# Nanobody variants against a Saccharibacteria desuccinylase/aspartoacylase domain protein

The starting design is a 120-residue nanobody modelled against a succinylglutamate desuccinylase/aspartoacylase catalytic domain-containing protein from unclassified Candidatus Saccharibacteria. All structures and binding effects here are computed, and none was measured.

Target: MRIKKIYVIACLHGDEPFGLKVLAHLRQVGDERIIRQVGHPEALAKRKEFLEANLNRSFGPDAPPSKEARIAKHILRDIKAHQPDLIIDIHTAECAVGKSAIICQINRQCLDIVKRLGMDYVFENVPTISRQNLVGQNPDKSIILEFGRGLRSDQLALGVARKIADLLTDEPAPKVKLKVYSKTRCIGNNEAAGIKLENYVFNKKLGGYPYLVGKNTYTEYAGFLAQKEERL

Starting nanobody: QWQLVESGGGLVQAGGSLRLSCTASGFTISNFITGWYRQTAGNEREWVALIIIDGDIYYADSVKGRFTISRDNAKNTVYLQMNSLKPEDTAVYYCTADNGDDYYPESYYWGQGTPVTVSS

Predicted structure:
């Protein structure tokens, strides 16, 4: 697929300002085919994850009323008006997940984009979460970039911005293999009780590879689990 | 030495206009997320407008179409042009600057505030 328009959004959570550095470098590139947005400007101004509800759980049609539900509808209308070929949603995590991407559809086209973006890990979006998060609303053309603990430098942000802009060229994907985690679900809080969880390390009691564990930002679950690991 | 100084507040009739200024000293304002908040007696500060580092601008719903934030980098100054003022806009207005760095949470600078009164 030839990518002709990219929609890049940061700060769906207001306490994740790293994506602003990527947006600033993309502005300096100056390519009008790259749309830049801040998802939650009020939460960003206040340095809060959210105000009433998690914005990245407010995109589904069944989301309860909230400021975030209204913002989610605005974001979806904005995306529809721009008709992008690719949507990139930039997040950070306080746990050690490295440079990871979350995608809904594990296929060669999506994996090639992730390789061109210089990510090391791919995690399949959990099906129940896909109903409610931004990436799940356009599953064939949306990617979350999730930067783990310590990955906040301006040099990283510049590199990410350059790689995003390079997606507008017809360059082949690098000859690398990704660690791809699929067949995913949430880890329940009771299920996790008394179990040491480490990202990407097989856990015999759960029968899978944990992801986004080590800082509890989710009240309903302890993190995510993939039952399958591949090198693709 | 790092300071934000607001000016331009005052008394104005409903439907009128007012322009607030906020001048930074000791740092370069364009390297910061900058914005305006307002506060009425007995209430929490309310966000009004924001310019992020790349220069993109965001407004609270209550002021969209009436207020305009702008930045003059040569003067190290942020402005808030307030048009079609309503009595509900009566508040003390504060300028802010935030370096956007996760590592230094004390990077938030606030001005002393400039009072705005909109009479009916």
């Amino acid at each position: 697929m030839r990518i002709k328009k990219i929609y890049v959004i940061a700060c769906l959570h207001g306490d994740e300002p790293f994506g602003l550095k990527v947006l600033a470098h993309l502005r300096q590139v100056g390519d009008e085919r790259i749309i830049r947005q801040v998802g939650h400007p009020e939460a960003l101004a206040k340095r809060k994850e959210f105000l009433e509800a998690n914005l990245n759980r407010s995109f589904g049609p069944d989301a309860p009323p909230s400021k975030e539900a209204r913002i989610a509808k605005h974001i979806l209308r904005d995306i529809k008006a721009h008709q992008p070929d690719l949507i990139i949603d930039i997040h950070t995590a306080e746990c050690a997940v490295g440079k990871s991407a979350i995608i809904c559809q594990i296929n060669r086209q999506c994996l090639d984009i992730v390789k061109r973006l210089g990510m090391d890990y791919v995690f399949e979006n959990v099906p129940t979460i896909s109903r409610q998060n931004l990436v799940g609303q356009n599953p064939d053309k949306s990617i979350i970039l999730e930067f783990g603990r310590g990955l906040r430098s301006d040099q990283l942000a510049l590199g990410v911005a350059r790689k995003i802009a390079d997606l507008l060229t017809d360059e082949p994907a690098p000859k690398v293999k990704l660690k791809v985690y699929s067949k995913t679900r949430c880890i329940g809080n009771n299920e996790a009780a008394g179990i040491k969880l480490e990202n990407y390390v097989f856990n015999k009691k759960l029968g899978g590879y944990p992801y986004l564990v080590g800082k509890n930002t989710y009240t309903e679950y302890a993190g995510f689990l993939a039952q399958k690991e591949e090198r693709l | 030495q790092w300071q934000l100084v607001e000016s331009g507040g005052g008394l104005v009739q409903a439907g009128g206009s007012l322009r607030l200024s906020c001048t930074a000293s000791g740092f370069t304002i364009s390297n910061f997320i900058t914005g305006w908040y307002r506060q009425t007696a007995g209430n929490e500060r309310e966000w009004v407008a924001l310019i992020i580092i790349d220069g993109d601008i965001y407004y609270a719903d209550s002021v969209k179409g009436r207020f305009t934030i702008s930045r003059d980098n040569a003067k190290n100054t942020v402005y808030l042009q307030m048009n079609s003022l309503k009595p509900e806009d009566t508040a003390v207005y504060y300028c802010t600057a935030d370096n956007g760095d996760d590592y230094y949470p004390e990077s938030y600078y606030w001005g002393q505030g400039t009072p705005v009164t909109v009479s009916s």

Numbering runs sequentially along each chain, with no antibody scheme. The binder's Ile33, Trp47, Leu50, Ile52 and Ile53 cover a mostly helical target surface that includes Leu20, Ala24, Pro41, Leu44 and Ala45. In CDR2, Asp54 and Asp56 meet target Arg27 and Arg36, while Asp98 in CDR3 pairs with target Arg47.

## CDR3 and the CDR2 turn

The N99D mutant is predicted to bind more weakly than the start. Asn99 in CDR3 only grazes target Arg47. An acid might seem to suit that neighbour, but the mutant cannot be placed reliably on the target, so the cause is unclear.

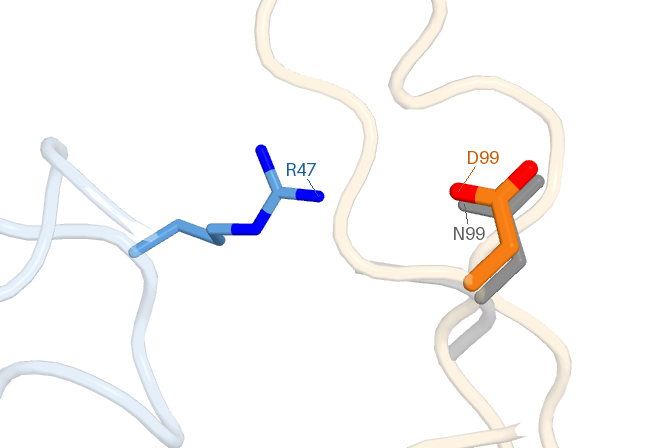
N99D near target Arg47, with the old side chain gray, the new one orange and target residues blue. Each close-up shows one of several predicted models, with close polar atoms joined by dashes; only those that persist from model to model count as bonds in the text.

G55Y also weakens predicted binding. Gly55 in CDR2 lies at the fringe of target Arg27, and the tyrosine mutant has no dependable pose. The turn may need glycine's small size or backbone freedom.

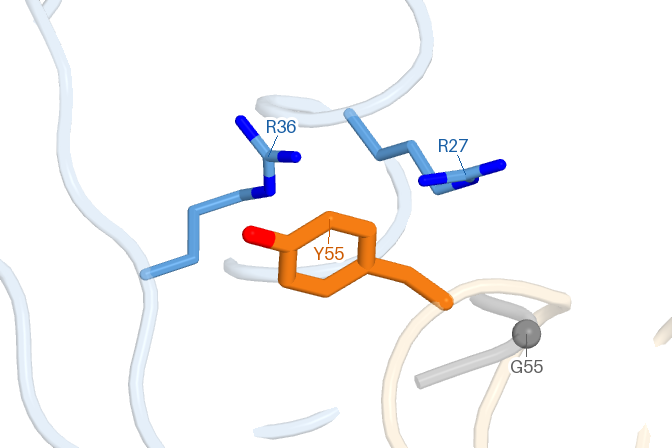
G55Y beside target Arg27 and Arg36.

With G100I, the nanobody is predicted to bind more tightly. Gly100 in CDR3 hardly reaches target Pro17 and Arg47, whereas isoleucine rests against Pro17, Leu20 and Lys21, probably burying more nonpolar surface. Binder Asp101 gains a salt bridge to target Lys21, although binder Asp102 loses one to target Arg152. This mutant becomes the parent sequence.

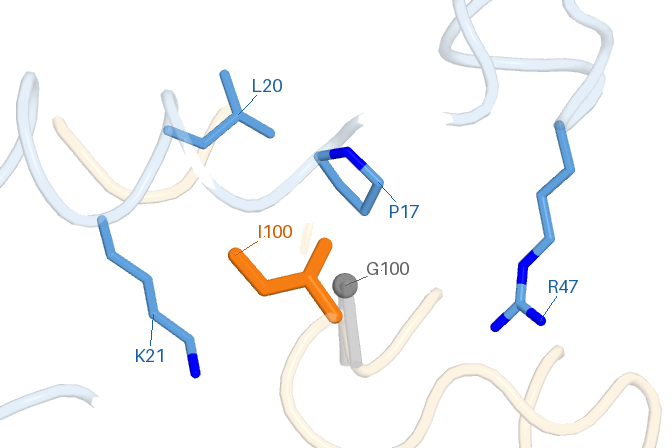
G100I with target Pro17, Leu20, Lys21 and Arg47.

Y104S is predicted to bind much more tightly and is carried forward. Either CDR3 residue hydrogen-bonds to target Arg47 through its backbone, so that contact does not explain the gain. Neighbouring Tyr103 adds a hydrogen bond to the backbone of target Gly14, which suggests that the loop settles differently.

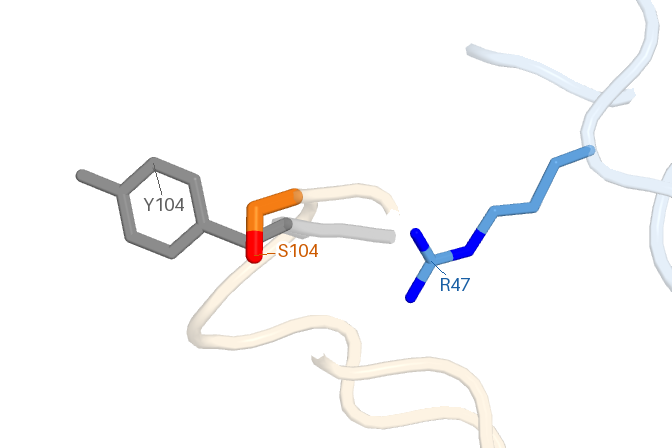
Y104S next to target Arg47.

## The hydrophobic patch and its flanking tyrosines

I52T+I53L+Y108R is predicted to bind far more weakly than the parent sequence. In CDR2, Ile52 and Ile53 together cover target Leu20, Ala24 and Val38, and their replacements give up nearly all of this. In CDR3, Arg108 keeps the tyrosine's bond to the backbone of target Ala45 but brings positive charge close to Arg47. Lost packing and repulsion may both contribute.

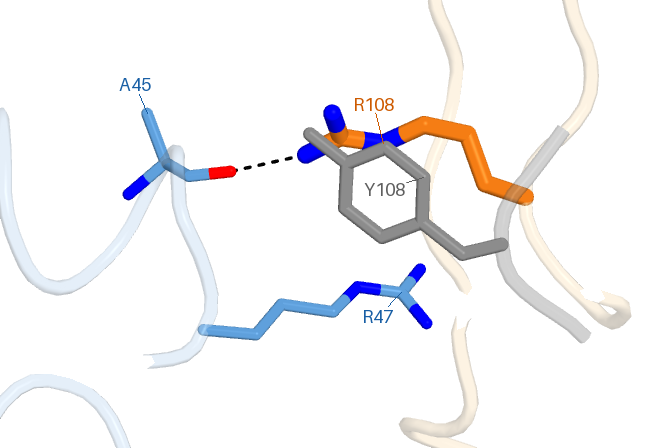
Y108R with target Ala45 and Arg47.

Tighter binding is predicted for I52P+I57A+S104Y, which becomes the parent sequence. Binder Pro52 stays against target Leu20 but leaves Val38, and binder Asp54 now reaches target Leu23. Position 57 has no lasting contact before or after, and restored Tyr104 keeps the backbone bond to target Arg47. Proline may shape CDR2 favorably, but no mutation is isolated, and the contacts do not explain why undoing Y104S is tolerated.

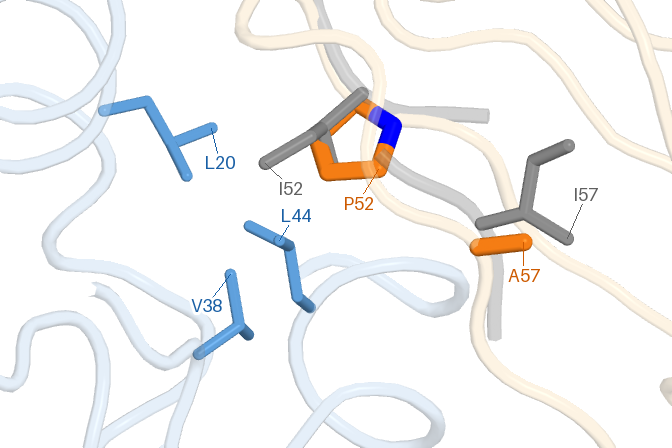
I52P and I57A with target Leu20, Val38 and Leu44.

The I33Q+Y58V+Y103M mutant is predicted to bind much more weakly. Gln33 in CDR1 keeps the contact with target Leu44 but loses Leu20. Val58 in CDR2 loses both packing and a hydrogen bond at target Val38, and Met103 in CDR3 lets go of target Gly14 and Pro17. Neither tyrosine replacement has a hydroxyl to offer the target backbone, a plausible part of the cost.

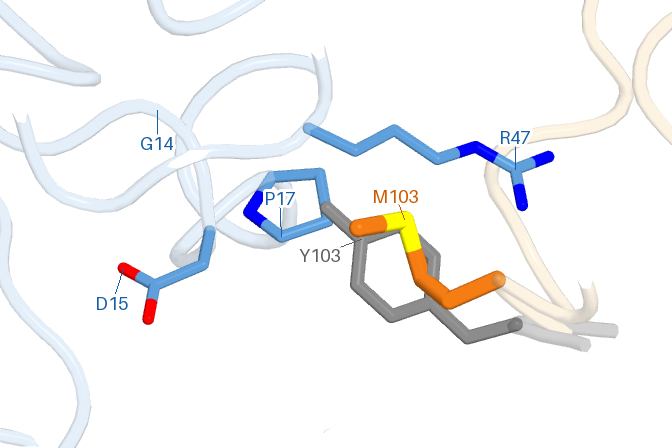
Y103M with target Gly14, Asp15, Pro17 and Arg47.

## Acidic residues facing the target's arginines

D56E leaves predicted binding about the same. The longer acid in CDR2 preserves the salt bridges to target Arg27 and Arg36, and binder Tyr58 adds a hydrogen bond to target Gln37 without evident benefit. The parent sequence keeps Asp56.

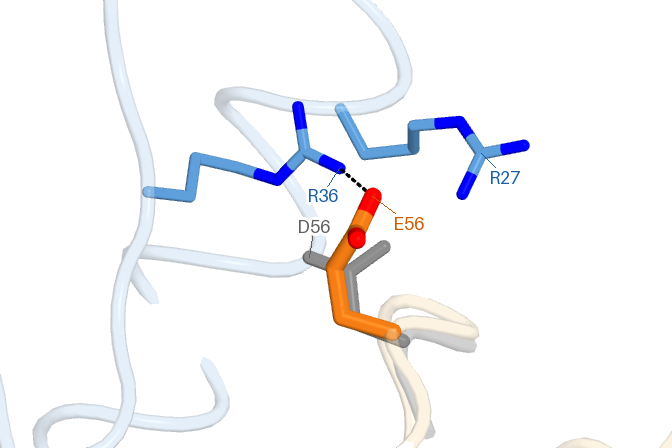
D56E facing target Arg27 and Arg36.

D98Y is likewise predicted to bind about as tightly, and is not adopted. Tyrosine gives up the salt bridge to target Arg47, but lies against Ala45 and Arg47 and hydrogen-bonds to the backbone of Leu44. These contacts seem to make up for the missing charge.

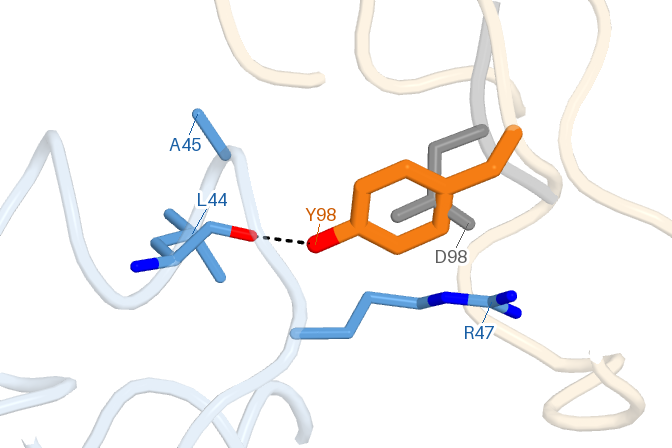
D98Y with target Leu44, Ala45 and Arg47.

For D98M+I100A+Y104D, predicted binding is far weaker. Met98 cannot form the salt bridge to target Arg47, and Ala100 loses isoleucine's packing against target Pro17 and Lys21. Asp104 retains the backbone bond to target Arg47, so the clearest losses lie at the other two positions.

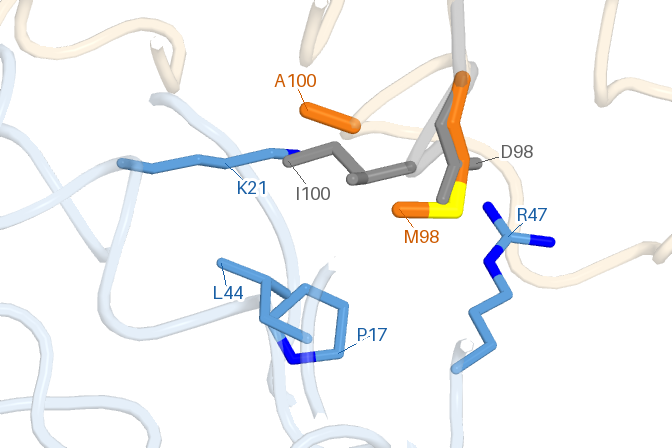
D98M and I100A with target Pro17, Lys21, Leu44 and Arg47.

On its own, D98M is predicted to bind more weakly. Methionine still leans on target Arg47 but, unlike tyrosine, supplies no hydrogen bond in place of the salt bridge. The drop is smaller than the triple mutant's, implying a further cost there from I100A, Y104D or both.

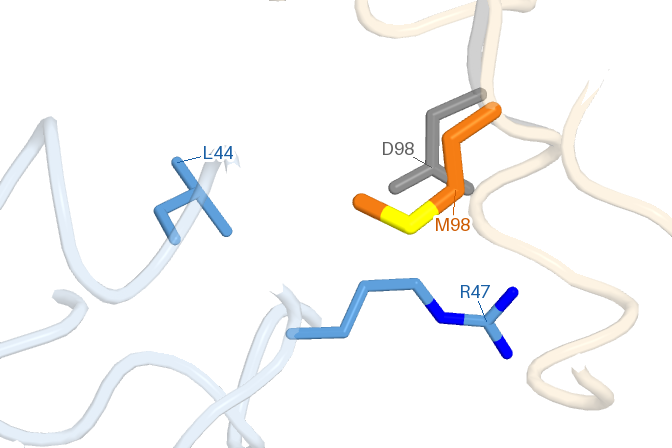
D98M beside target Leu44 and Arg47.

## The outer edges of CDR2 and CDR3

I53R+D102I+Y103F weakens predicted binding. Arg53 exchanges packing on target Leu20, Lys21 and Ala24 for a salt bridge to Asp154, and binder Asp54 loses its hold on the same helix. Phe103 remains against target Pro17 and Arg47 but lacks the bond to Gly14. Position 102 makes little contact either way. The new charge pairing apparently cannot cover the losses.

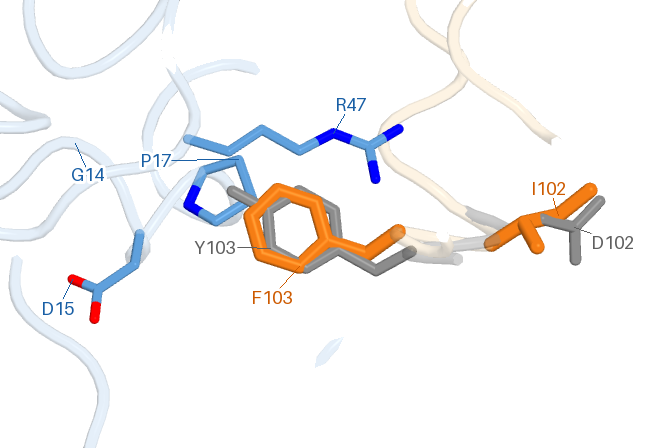
Y103F and D102I with target Gly14, Asp15, Pro17 and Arg47.

D54M+N99Y+S107E is also predicted to bind more weakly. Met54 adds contact with target Val38, and the backbone of Tyr99 bonds to target Arg47. However, Glu107 loses serine's hydrogen bond to that arginine, and binder Ile100 and Tyr103 both shed packing. A disturbed CDR3 may outweigh the additions.

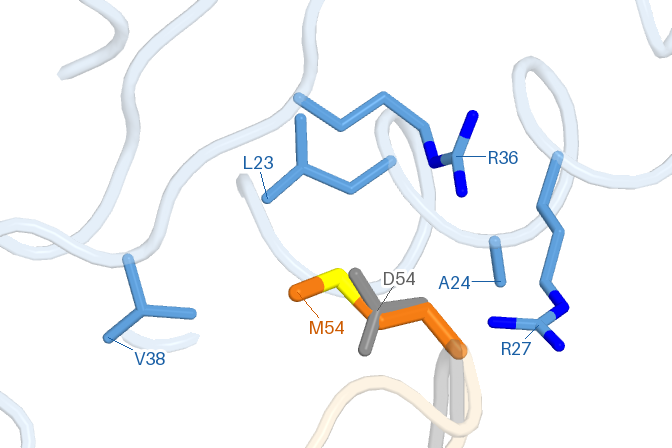
D54M among target Leu23, Ala24, Arg27, Arg36 and Val38.

With D56Y, predicted binding is essentially unchanged, and the parent sequence stands. Tyrosine only brushes target Arg36 and Gln37, so the salt bridges to Arg27 and Arg36 are gone, while binder Tyr58 again bonds to target Gln37. Those bridges may be worth little overall, as is common when water competes for charged groups.

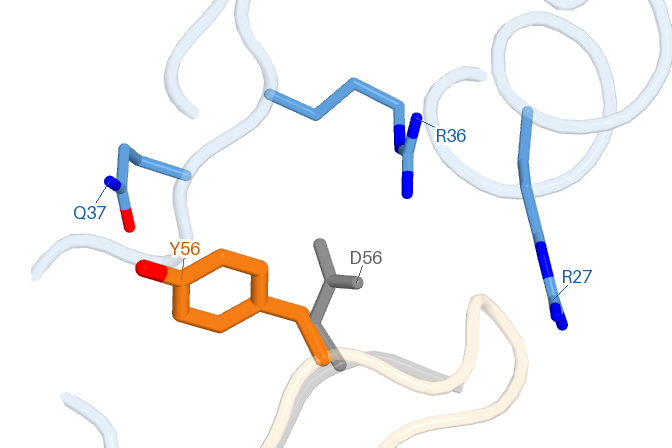
D56Y near target Arg27, Arg36 and Gln37.

## The target surface from Val38 to Arg47

Much weaker binding is predicted for I33F+Y103D+Y108R. Phe33 meets target Leu20 and Leu44, as isoleucine does. Asp103 loses all of the tyrosine's steady contacts, and Arg108 keeps the bond to target Ala45 but no longer rests on Arg47. Removing both rings from around that arginine is a likely cause, though the effects cannot be separated.

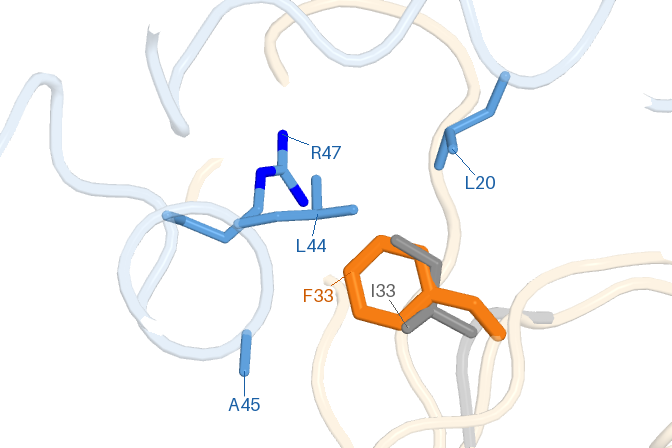
I33F with target Leu20, Leu44, Ala45 and Arg47.

The single mutant L50Y is predicted to bind far more weakly. Leu50, at the start of CDR2, fits against target Pro41, Leu44 and Ala45, and with tyrosine no trustworthy complex emerges. This central site probably lacks room for the larger, more polar side chain.

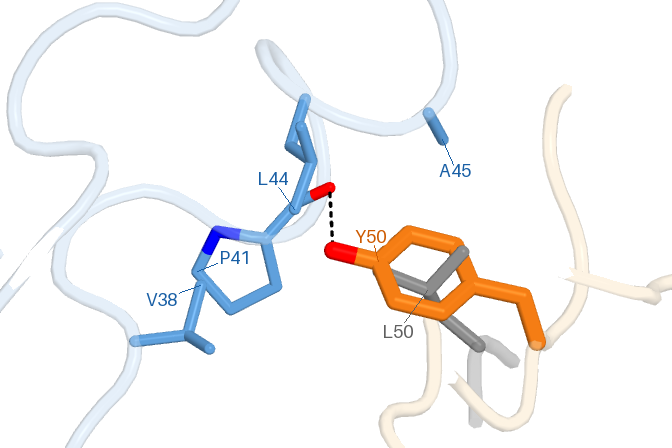
L50Y with target Val38, Pro41, Leu44 and Ala45.

D56E+Y58F+N99E sharply weakens predicted binding. Phe58 still covers target Val38 and Pro41 but cannot hydrogen-bond to the Val38 backbone. Glu56, harmless alone, here loses its salt bridges to target Arg27 and Arg36, while Glu99 gains a backbone bond to target Arg47. The missing hydroxyl is one suspect, and the acid at 99 is another, given the N99D result.

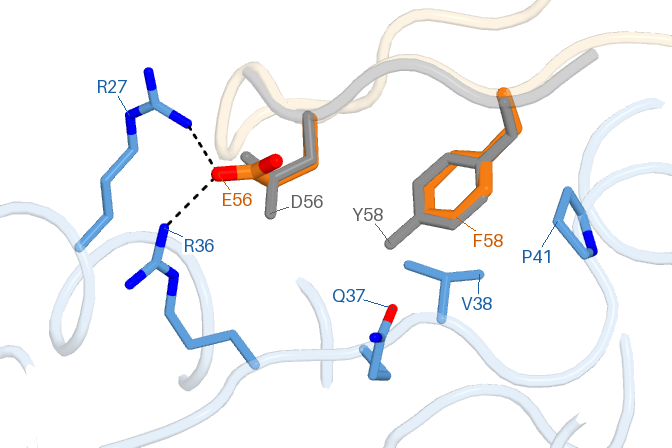
Y58F and D56E with target Arg27, Arg36, Gln37, Val38 and Pro41.

## The whole interface

The best-ranked design carries I52P+I57A+G100I, with position 104 back at its original tyrosine. It is predicted to bind much more tightly than the start, and its interface is modelled with confidence.

Final nanobody: QWQLVESGGGLVQAGGSLRLSCTASGFTISNFITGWYRQTAGNEREWVALIPIDGDAYYADSVKGRFTISRDNAKNTVYLQMNSLKPEDTAVYYCTADNIDDYYPESYYWGQGTPVTVSS

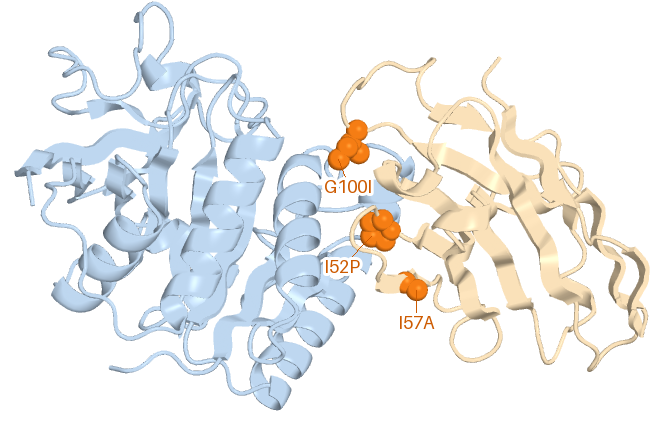
The final complex, with the target pale blue, the binder pale orange and side chains that differ from the start as orange spheres.

The predictions favor a closely fitted nonpolar centre, with binder Ile33, Trp47, Leu50, Pro52 and Ile53 over the target's helices and Ile100 reaching target Pro17 and Lys21. Among these, Leu50 and Ile100 have the support of single mutations. Around the centre, they favor tyrosines at 58, 103 and 108 that both pack and hydrogen-bond to the target backbone, although that evidence comes from combined mutations.

Beside target Arg47, binder position 98 fares best with aspartate or a hydrogen-bonding tyrosine. Position 56 is tolerant, accepting either acid or tyrosine. Serine at 104 is strongly favored with Ile52 and Ile57 present, and is untested in the final design.

The predictions argue against tyrosine at 50 or 55, methionine at 98 and aspartate at 99. Less directly, they also disfavor shrinking Ile100, removing the backbone-binding tyrosine hydroxyls, or placing positive charge next to target Arg47.